Nanobody substitutions against a phosphopantothenoylcysteine synthetase/decarboxylase

How can one binder cover nonpolar side chains while also satisfying charged arginines and exposed backbone? This site on an Actinomycetes phosphopantothenoylcysteine synthetase/decarboxylase mixes all three, and burying a polar group without a partner costs energy. All structures and binding outcomes here come from computation, not measurement.

Target sequence: MNTRALGLIGSAAGGLERIRSSLVEPAIARGWRVAVTLTPTAGTWLEASGERARIEQVTGLPCRVAPRLPSESSPHPPIDCYLVCPASANTVAKMALGLADNQALTTVCEAIGSRAVPVVVFPRINAAHARQPAWDSHIAALRGAGVYLLMGEDYWPLHEPRSAPGKDLPWGKILDAVDRISPVHGSSSTD

Starting nanobody: QVQLVESGGGLVQAGGSLRLSCAASGFTISIASMNWFRRAPGKEREFVAAIRSSSGKTFYTDSVQGRFTISRDHAKNTVSLQMNSLRPEDTAVYYCAALEQRGPYVYDYWGQGTRVTVSA

Computed backbone of the complex, before any changes:
Amino acid sequence: MNTRALGLIGSAAGGLERIRSSLVEPAIARGWRVAVTLTPTAGTWLEASGERARIEQVTGLPCRVAPRLPSESSPHPPIDCYLVCPASANTVAKMALGLADNQALTTVCEAIGSRAVPVVVFPRINAAHARQPAWDSHIAALRGAGVYLLMGEDYWPLHEPRSAPGKDLPWGKILDAVDRISPVHGSSSTD
Amino acid sequence: QVQLVESGGGLVQAGGSLRLSCAASGFTISIASMNWFRRAPGKEREFVAAIRSSSGKTFYTDSVQGRFTISRDHAKNTVSLQMNSLRPEDTAVYYCAALEQRGPYVYDYWGQGTRVTVSA
Repeated sequence: MNTRALGLIGSAAGGLERIRSSLVEPAIARGWRVAVTLTPTAGTWLEASGERARIEQVTGLPCRVAPRLPSESSPHPPIDCYLVCPASANTVAKMALGLADNQALTTVCEAIGSRAVPVVVFPRINAAHARQPAWDSHIAALRGAGVYLLMGEDYWPLHEPRSAPGKDLPWGKILDAVDRISPVHGSSSTD
Repeated sequence: QVQLVESGGGLVQAGGSLRLSCAASGFTISIASMNWFRRAPGKEREFVAAIRSSSGKTFYTDSVQGRFTISRDHAKNTVSLQMNSLRPEDTAVYYCAALEQRGPYVYDYWGQGTRVTVSA
């Protein structure tokens, strides 16, 4: 069985606390091999909660935060599709500007530039983030680079800061979009 | 207004062929990942074939590999599924689906389906 690999990038935004149970495990259940990399702040959050270790247990792969030593090979398999979820406003901005100042951003920025596999992003932001003057230009830059942005009322309605209802993230719709772009059970016959 | 309209379904004997077509309006298929799904009686909808917008790379579920071919016609704005060596197990309603990126947003569109019946 050819197991396709999903490269999951988590950053410090609402919903990160749920990615193991609501994103990683469901992706595995769909047939993905899942390799997780976290931004430094996301790593700190999930280390404190014990979730980083639980992610490693369910994936059977290192949950990466820090860069590897120059002599080391990547502990993750080749990736067939990247998913940045949740993507904080900071992570979106850095991706758009090509600021690869941590392992997660190094991985994603390289993937965007190479265009060898799709990059899917779910921004978890509020209405104030969307009004910040640079936001529209960052989104336009990512779209122009071929990044799939899972945004809008069907994915995440924007709310004012600290006024959002206790609504769960659309985990199923996010994974459905990933599977539509890079089918987990599909094999290519044109290569 | 976006619309996907499937056609080409029908009754065919095992070993035969059908060509399904999906006409898209309201968006250009070159900017969308296009998929075929099917639903057999009493079963959940399952992936059949896909063509990725960015690369044109095609994907097939294992049970149809080598028998089905997905293709695009940009001039007609259609996606087709050539189904050869059909089996009774291929009996299903076939759906065209599109994942279109327009501006910063991703939109999910589905057709109403076309029925394919493969007799033994």

Numbering is sequential along each chain, not by an antibody scheme. Each round makes substitutions in the template, the best nanobody so far, and is compared with it.

1. What does L99→Y do in CDR3? Prediction: The variant ranks far worse. Binder L99 rests against target A177, R180 and I181, whereas tyrosine yields no reliable binding arrangement. Its larger ring probably fits poorly against this helix.

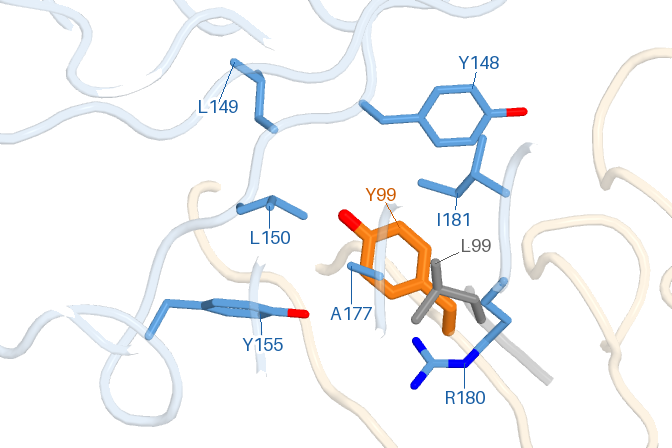
L99→Y, with the old side chain gray, the new one orange, and target residues, including A177, R180 and I181, blue. Here and below, any dashes link polar atoms that lie close in one sampled model; only those that persist from model to model count as bonds in the text.

2. How does S53→P in CDR2 fare? Prediction: The predicted effect is strongly negative. Binder S53 hydrogen-bonds to target Y148, and with proline the nanobody's placement becomes uncertain. Losing the hydroxyl or restricting the backbone could be responsible.

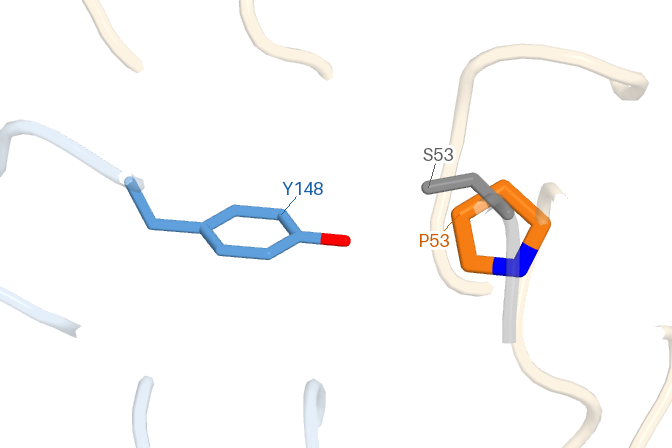
S53→P beside target Y148.

3. What follows from P104→G in CDR3? Prediction: It scores below the template. Binder P104 only grazes target I139, R143, L149 and M151, yet glycine leaves the complex poorly defined. Proline may matter mainly for holding the loop's shape.

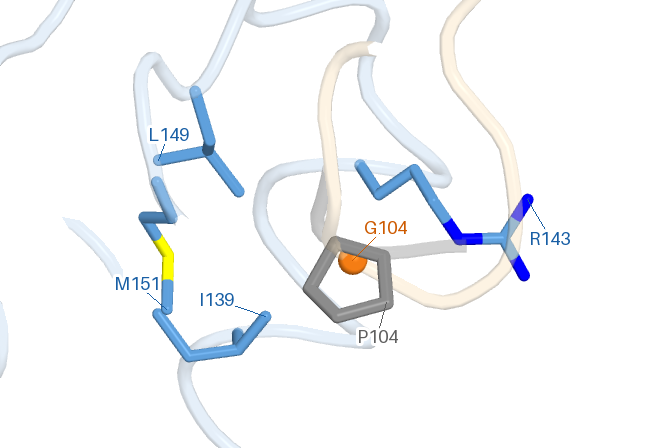
P104→G with target I139, R143, L149 and M151.

4. What happens with Y105→L/V106→Y in CDR3? Prediction: Predicted binding is greatly reduced. Binder Y105 lies against target M151 and G152, and binder V106 against target L150 and Y155. No dependable pose emerges for the variant. Moving the aromatic bulk may spoil the fit, but neither substitution is isolated.

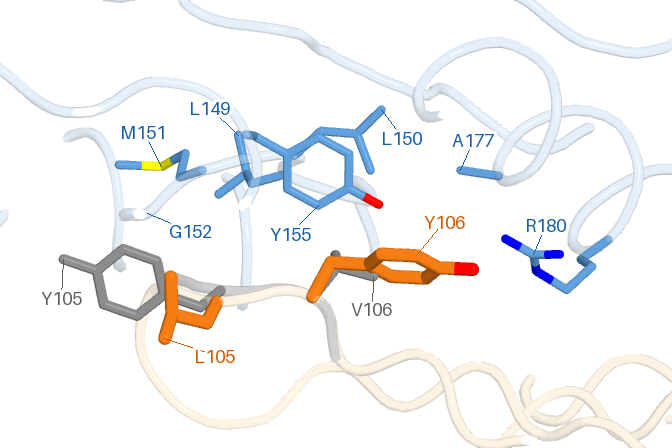
Y105→L/V106→Y near target L150, M151, G152 and Y155.

5. How does I51→R/R102→G, in CDR2 and CDR3, compare? Prediction: It ranks better and becomes the template. Neither position holds a steady target contact before or after. Elsewhere, binder R52 gains packing against target I181, and binder S54 gains packing and a backbone hydrogen bond with target Y148, while binder Q101 loses packing against target R143. The benefit seems indirect and cannot be assigned to either substitution.

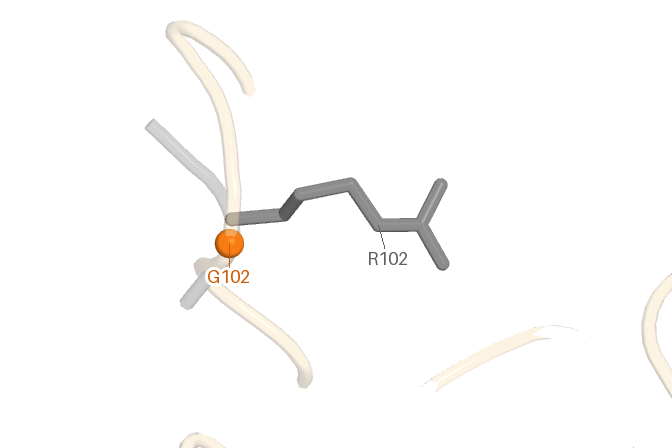
R102→G, with no target residue close enough to draw.

6. What does L99→Y do in this template? Prediction: It again scores far below its template. Leucine's fit against target A177, R180 and I181 gives way to an unresolved complex. The repeat suggests a local problem with tyrosine's size or polarity.

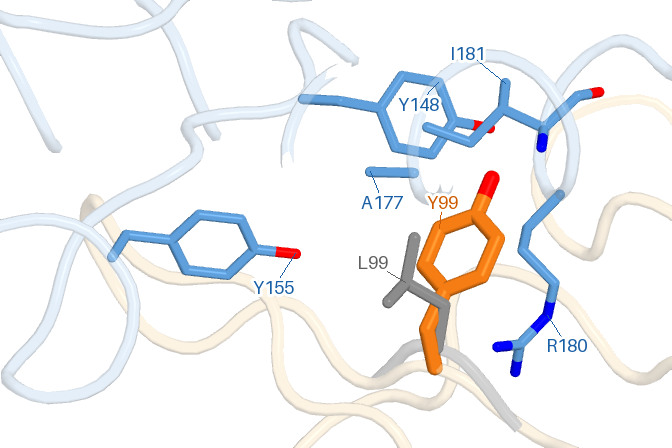
L99→Y laid onto the earlier design's pose, near target A177, R180 and I181.

7. What is the effect of G103→P in CDR3? Prediction: Predicted binding is improved, and the proline is carried forward. Glycine's backbone hydrogen bond to target R143 is replaced by packing against that residue. Binder S33 gains a hydrogen bond to target Y148, binder Q101 bonds to the backbone of target G146, and binder F59 meets target R4. Binder S54 loses its hydrogen bonding to target Y148, and binder R52 its packing against target I181. Proline may stiffen the loop in a useful shape.

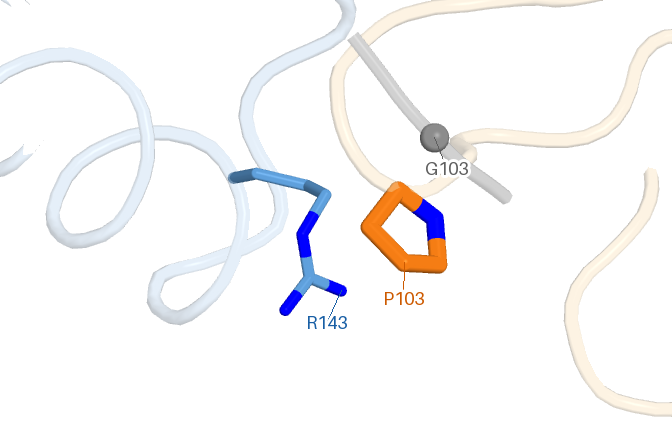
G103→P beside target R143.

8. How does Q101→L in CDR3 fare? Prediction: It is predicted to destabilize the complex severely. Binder Q101 contacts target G146 and Y148 and hydrogen-bonds to the former's backbone; the leucine variant cannot be placed reliably. Exposed backbone here probably needs the polar amide.

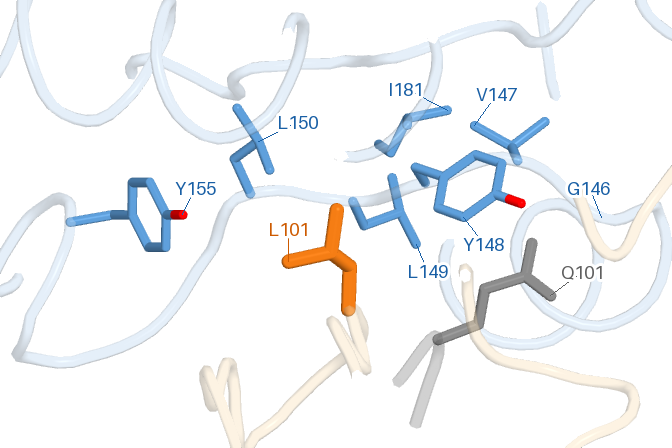
Q101→L near target G146, V147 and Y148.

9. What follows from S33→Y/T58→N, in CDR1 and CDR2? Prediction: The pair ranks far worse. Binder S33 hydrogen-bonds to target Y148, while binder T58 bonds to target S189 through both backbone and side chain. The variant has no convincing pose. Crowding by tyrosine or disturbed strand pairing could each explain this.

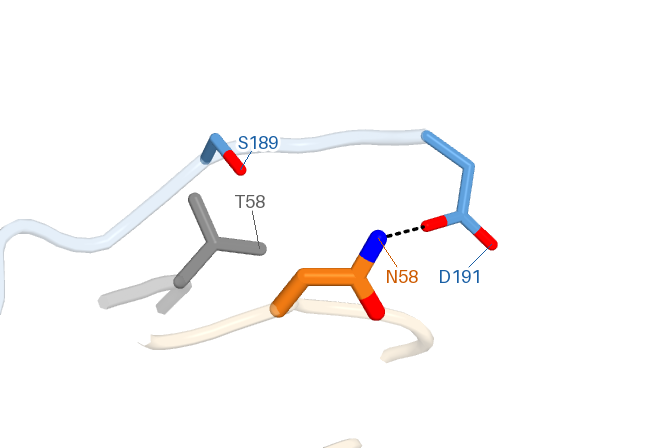
T58→N with target S189 and D191.

10. What does R52→W do in CDR2? Prediction: Predicted binding is sharply reduced. Binder R52 leans on target P118 and hydrogen-bonds to target S182 and the I181 backbone. With tryptophan, the binding geometry is uncertain. A rigid ring probably cannot reproduce arginine's reach and hydrogen bonding.

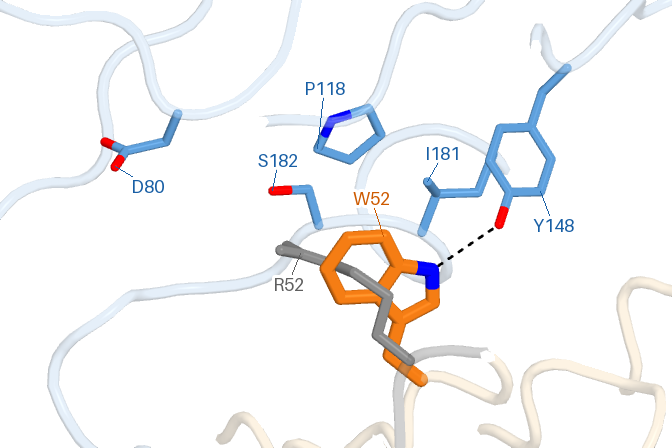
R52→W near target P118, I181 and S182.

11. How does N35→I/R51→K, in CDR1 and CDR2, compare? Prediction: It scores far below the template. Binder N35 sits against target R180 and hydrogen-bonds to its backbone, while binder R51 merely brushes target D191. No trustworthy complex emerges. Losing the amide is a plausible cause, though lysine may contribute.

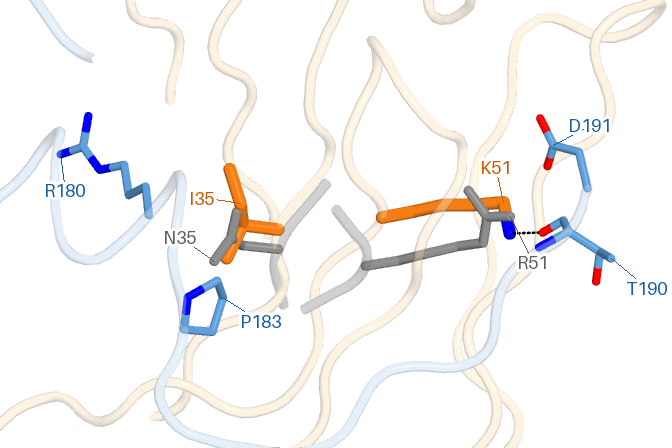
N35→I/R51→K with target R180, P183, T190 and D191.

12. What does P104→G do now that binder position 103 is proline? Prediction: The predicted effect is strongly negative. Binder P104 has only glancing contact with target I139, R143 and L149, but glycine again leaves the pose unsettled. The neighboring proline apparently cannot take over its presumed shaping role.

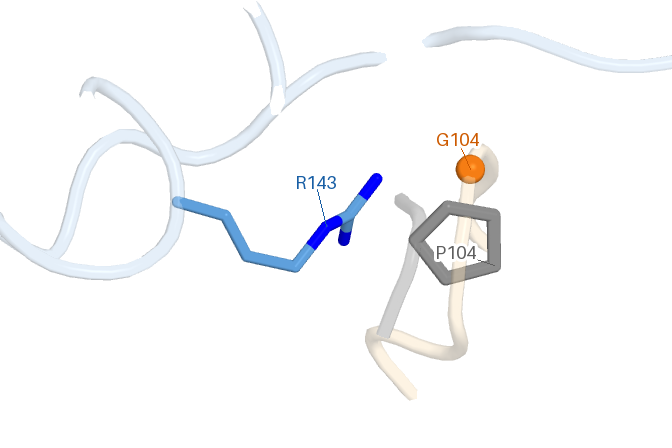
P104→G beside target R143.

13. What happens with N35→R/S55→Y, in CDR1 and CDR2? Prediction: The variant ranks far worse. In the template, binder N35 bonds to the backbone of target R180, and binder S55 scarcely reaches target D191. The variant finds no clear placement. Arginine could crowd or repel target R180, although tyrosine's effect cannot be separated out.

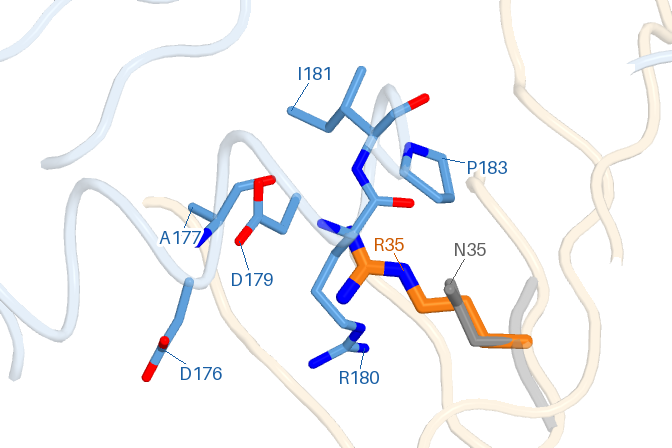
N35→R laid onto the earlier design's pose, near target D179, R180 and P183.

14. What is the effect of G56→N/L99→W, in CDR2 and CDR3? Prediction: The pair is predicted to destabilize the complex greatly. Binder G56 skims target D191, and binder L99 fits against target A177, R180 and I181; the new interface cannot be modelled with confidence. This agrees with aromatic rings being too bulky at position 99, but losing glycine may also matter.

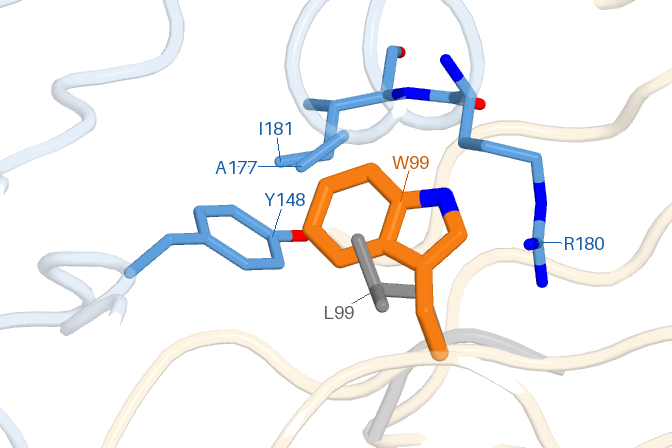
L99→W laid onto the earlier design's pose, with target Y148, A177, R180 and I181.

15. How does Y105→R in CDR3 fare? Prediction: Predicted binding is essentially unchanged, and the template keeps tyrosine. The ring covers target L149, M151 and G152. Arginine retains packing with target L149 and M151, bonds to the M151 backbone and forms a salt bridge with target D154. Binder Q101 gains a backbone hydrogen bond to target R143 and binder W110 meets target R180, while binder V106 loses target Y155. The new interactions may only offset lost packing and the cost of desolvating a charge.

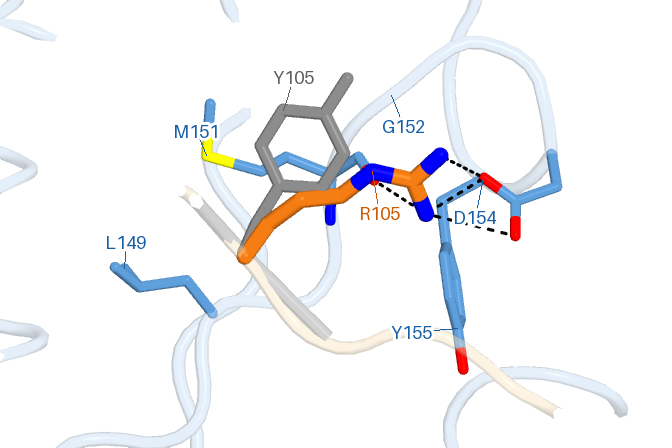
Y105→R near target L149, M151, G152 and D154.

16. What does S55→T do in CDR2? Prediction: It ranks worse. Serine lightly touches target D191, whereas threonine has no persistent contact. Binder S33 and S53 lose hydrogen bonds to target Y148, and binder L99 loses target A177. In exchange, binder A32 meets target Y148, binder K57 meets target S188, and binder S33 bonds to the backbone of target R180. Local contacts do not explain the result; the branched side chain may shift the loop.

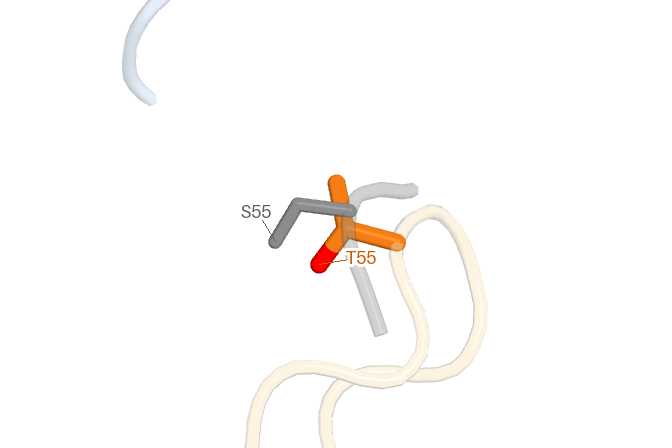
S55→T, with no target residue close enough to draw.

17. What follows from I31→T/S33→N in CDR1? Prediction: The predicted effect is positive, and both substitutions enter the template. Binder position 31 has no steady contact either way. Binder N33 keeps serine's hydrogen bond to target Y148 and adds packing against target Y148 and I181. Binder Q101 gains a bond to the backbone of target V147, while binder S53 loses its bond to target Y148. The longer polar side chain may fill the space better, though its contribution is not isolated.

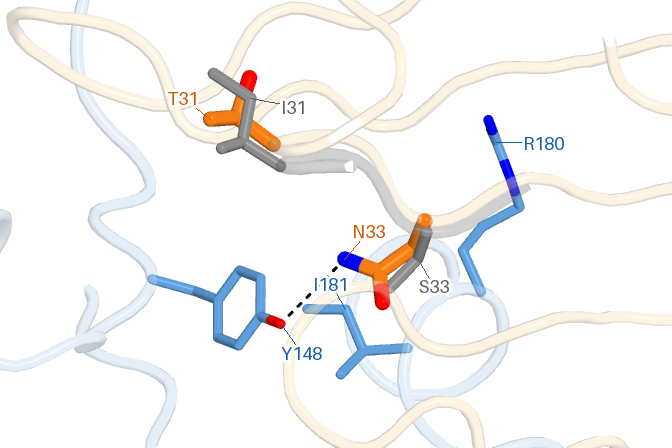
I31→T/S33→N with target Y148, R180 and I181.

18. How does S55→E/Y105→N, in CDR2 and CDR3, compare? Prediction: It scores below the template. Binder position 55 makes no lasting contact before or after. Tyrosine's packing against target L149, M151 and G152 dwindles to asparagine's faint contact with target R143, M151 and G152. Binder Q101 loses target G146 and binder V106 loses target Y148, although binder S53 regains its bond there. Asparagine may be too short, but glutamate could share responsibility.

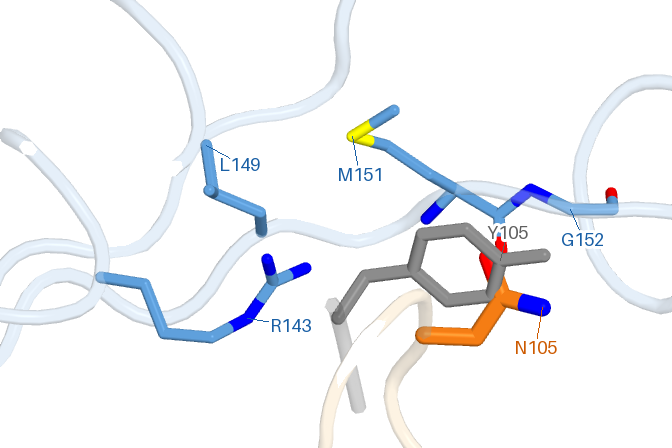
Y105→N with target R143, L149, M151 and G152.

The best design is the template from round 17. It carries I31→T/S33→N/I51→R/R102→G/G103→P, ranks far better than the start, and has a confidently predicted interface.

Final nanobody: QVQLVESGGGLVQAGGSLRLSCAASGFTISTANMNWFRRAPGKEREFVAARRSSSGKTFYTDSVQGRFTISRDHAKNTVSLQMNSLRPEDTAVYYCAALEQGPPYVYDYWGQGTRVTVSA

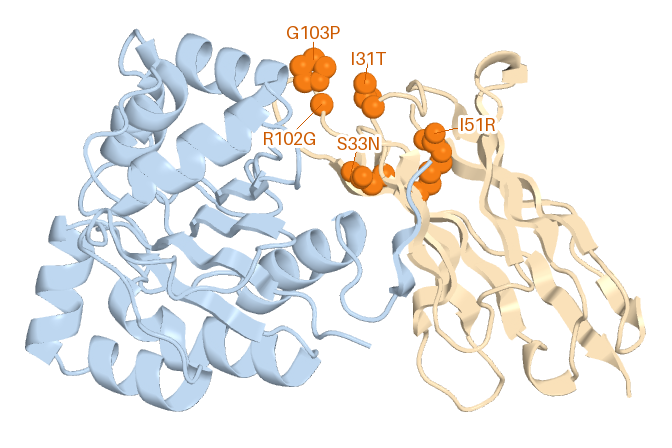
The final complex, with the target pale blue, the binder pale orange, and side chains that differ from the start as orange spheres.

What does this target want from a binder? The predictions favor surrounding target R180 with binder N35's amide, F37's ring, A98's backbone and D108's negative charge, with aliphatic L99 against the same helix. They favor amides at binder positions 33 and 101 for target Y148 and the nearby backbone, and arginine at binder position 52 for target I181 and S182. Binder F47, A50 and F59 cover target P183, while binder T58 and Y60 pair with the backbone of target S189 and S187.

In CDR3, the predictions favor prolines at 103 and 104 and a long side chain, tyrosine or arginine, at 105, beside a V106 that pairs with the backbone of target L149. They disfavor aromatic bulk at binder position 99, tryptophan at 52, proline at 53, threonine at 55, leucine at 101 and glycine at 104.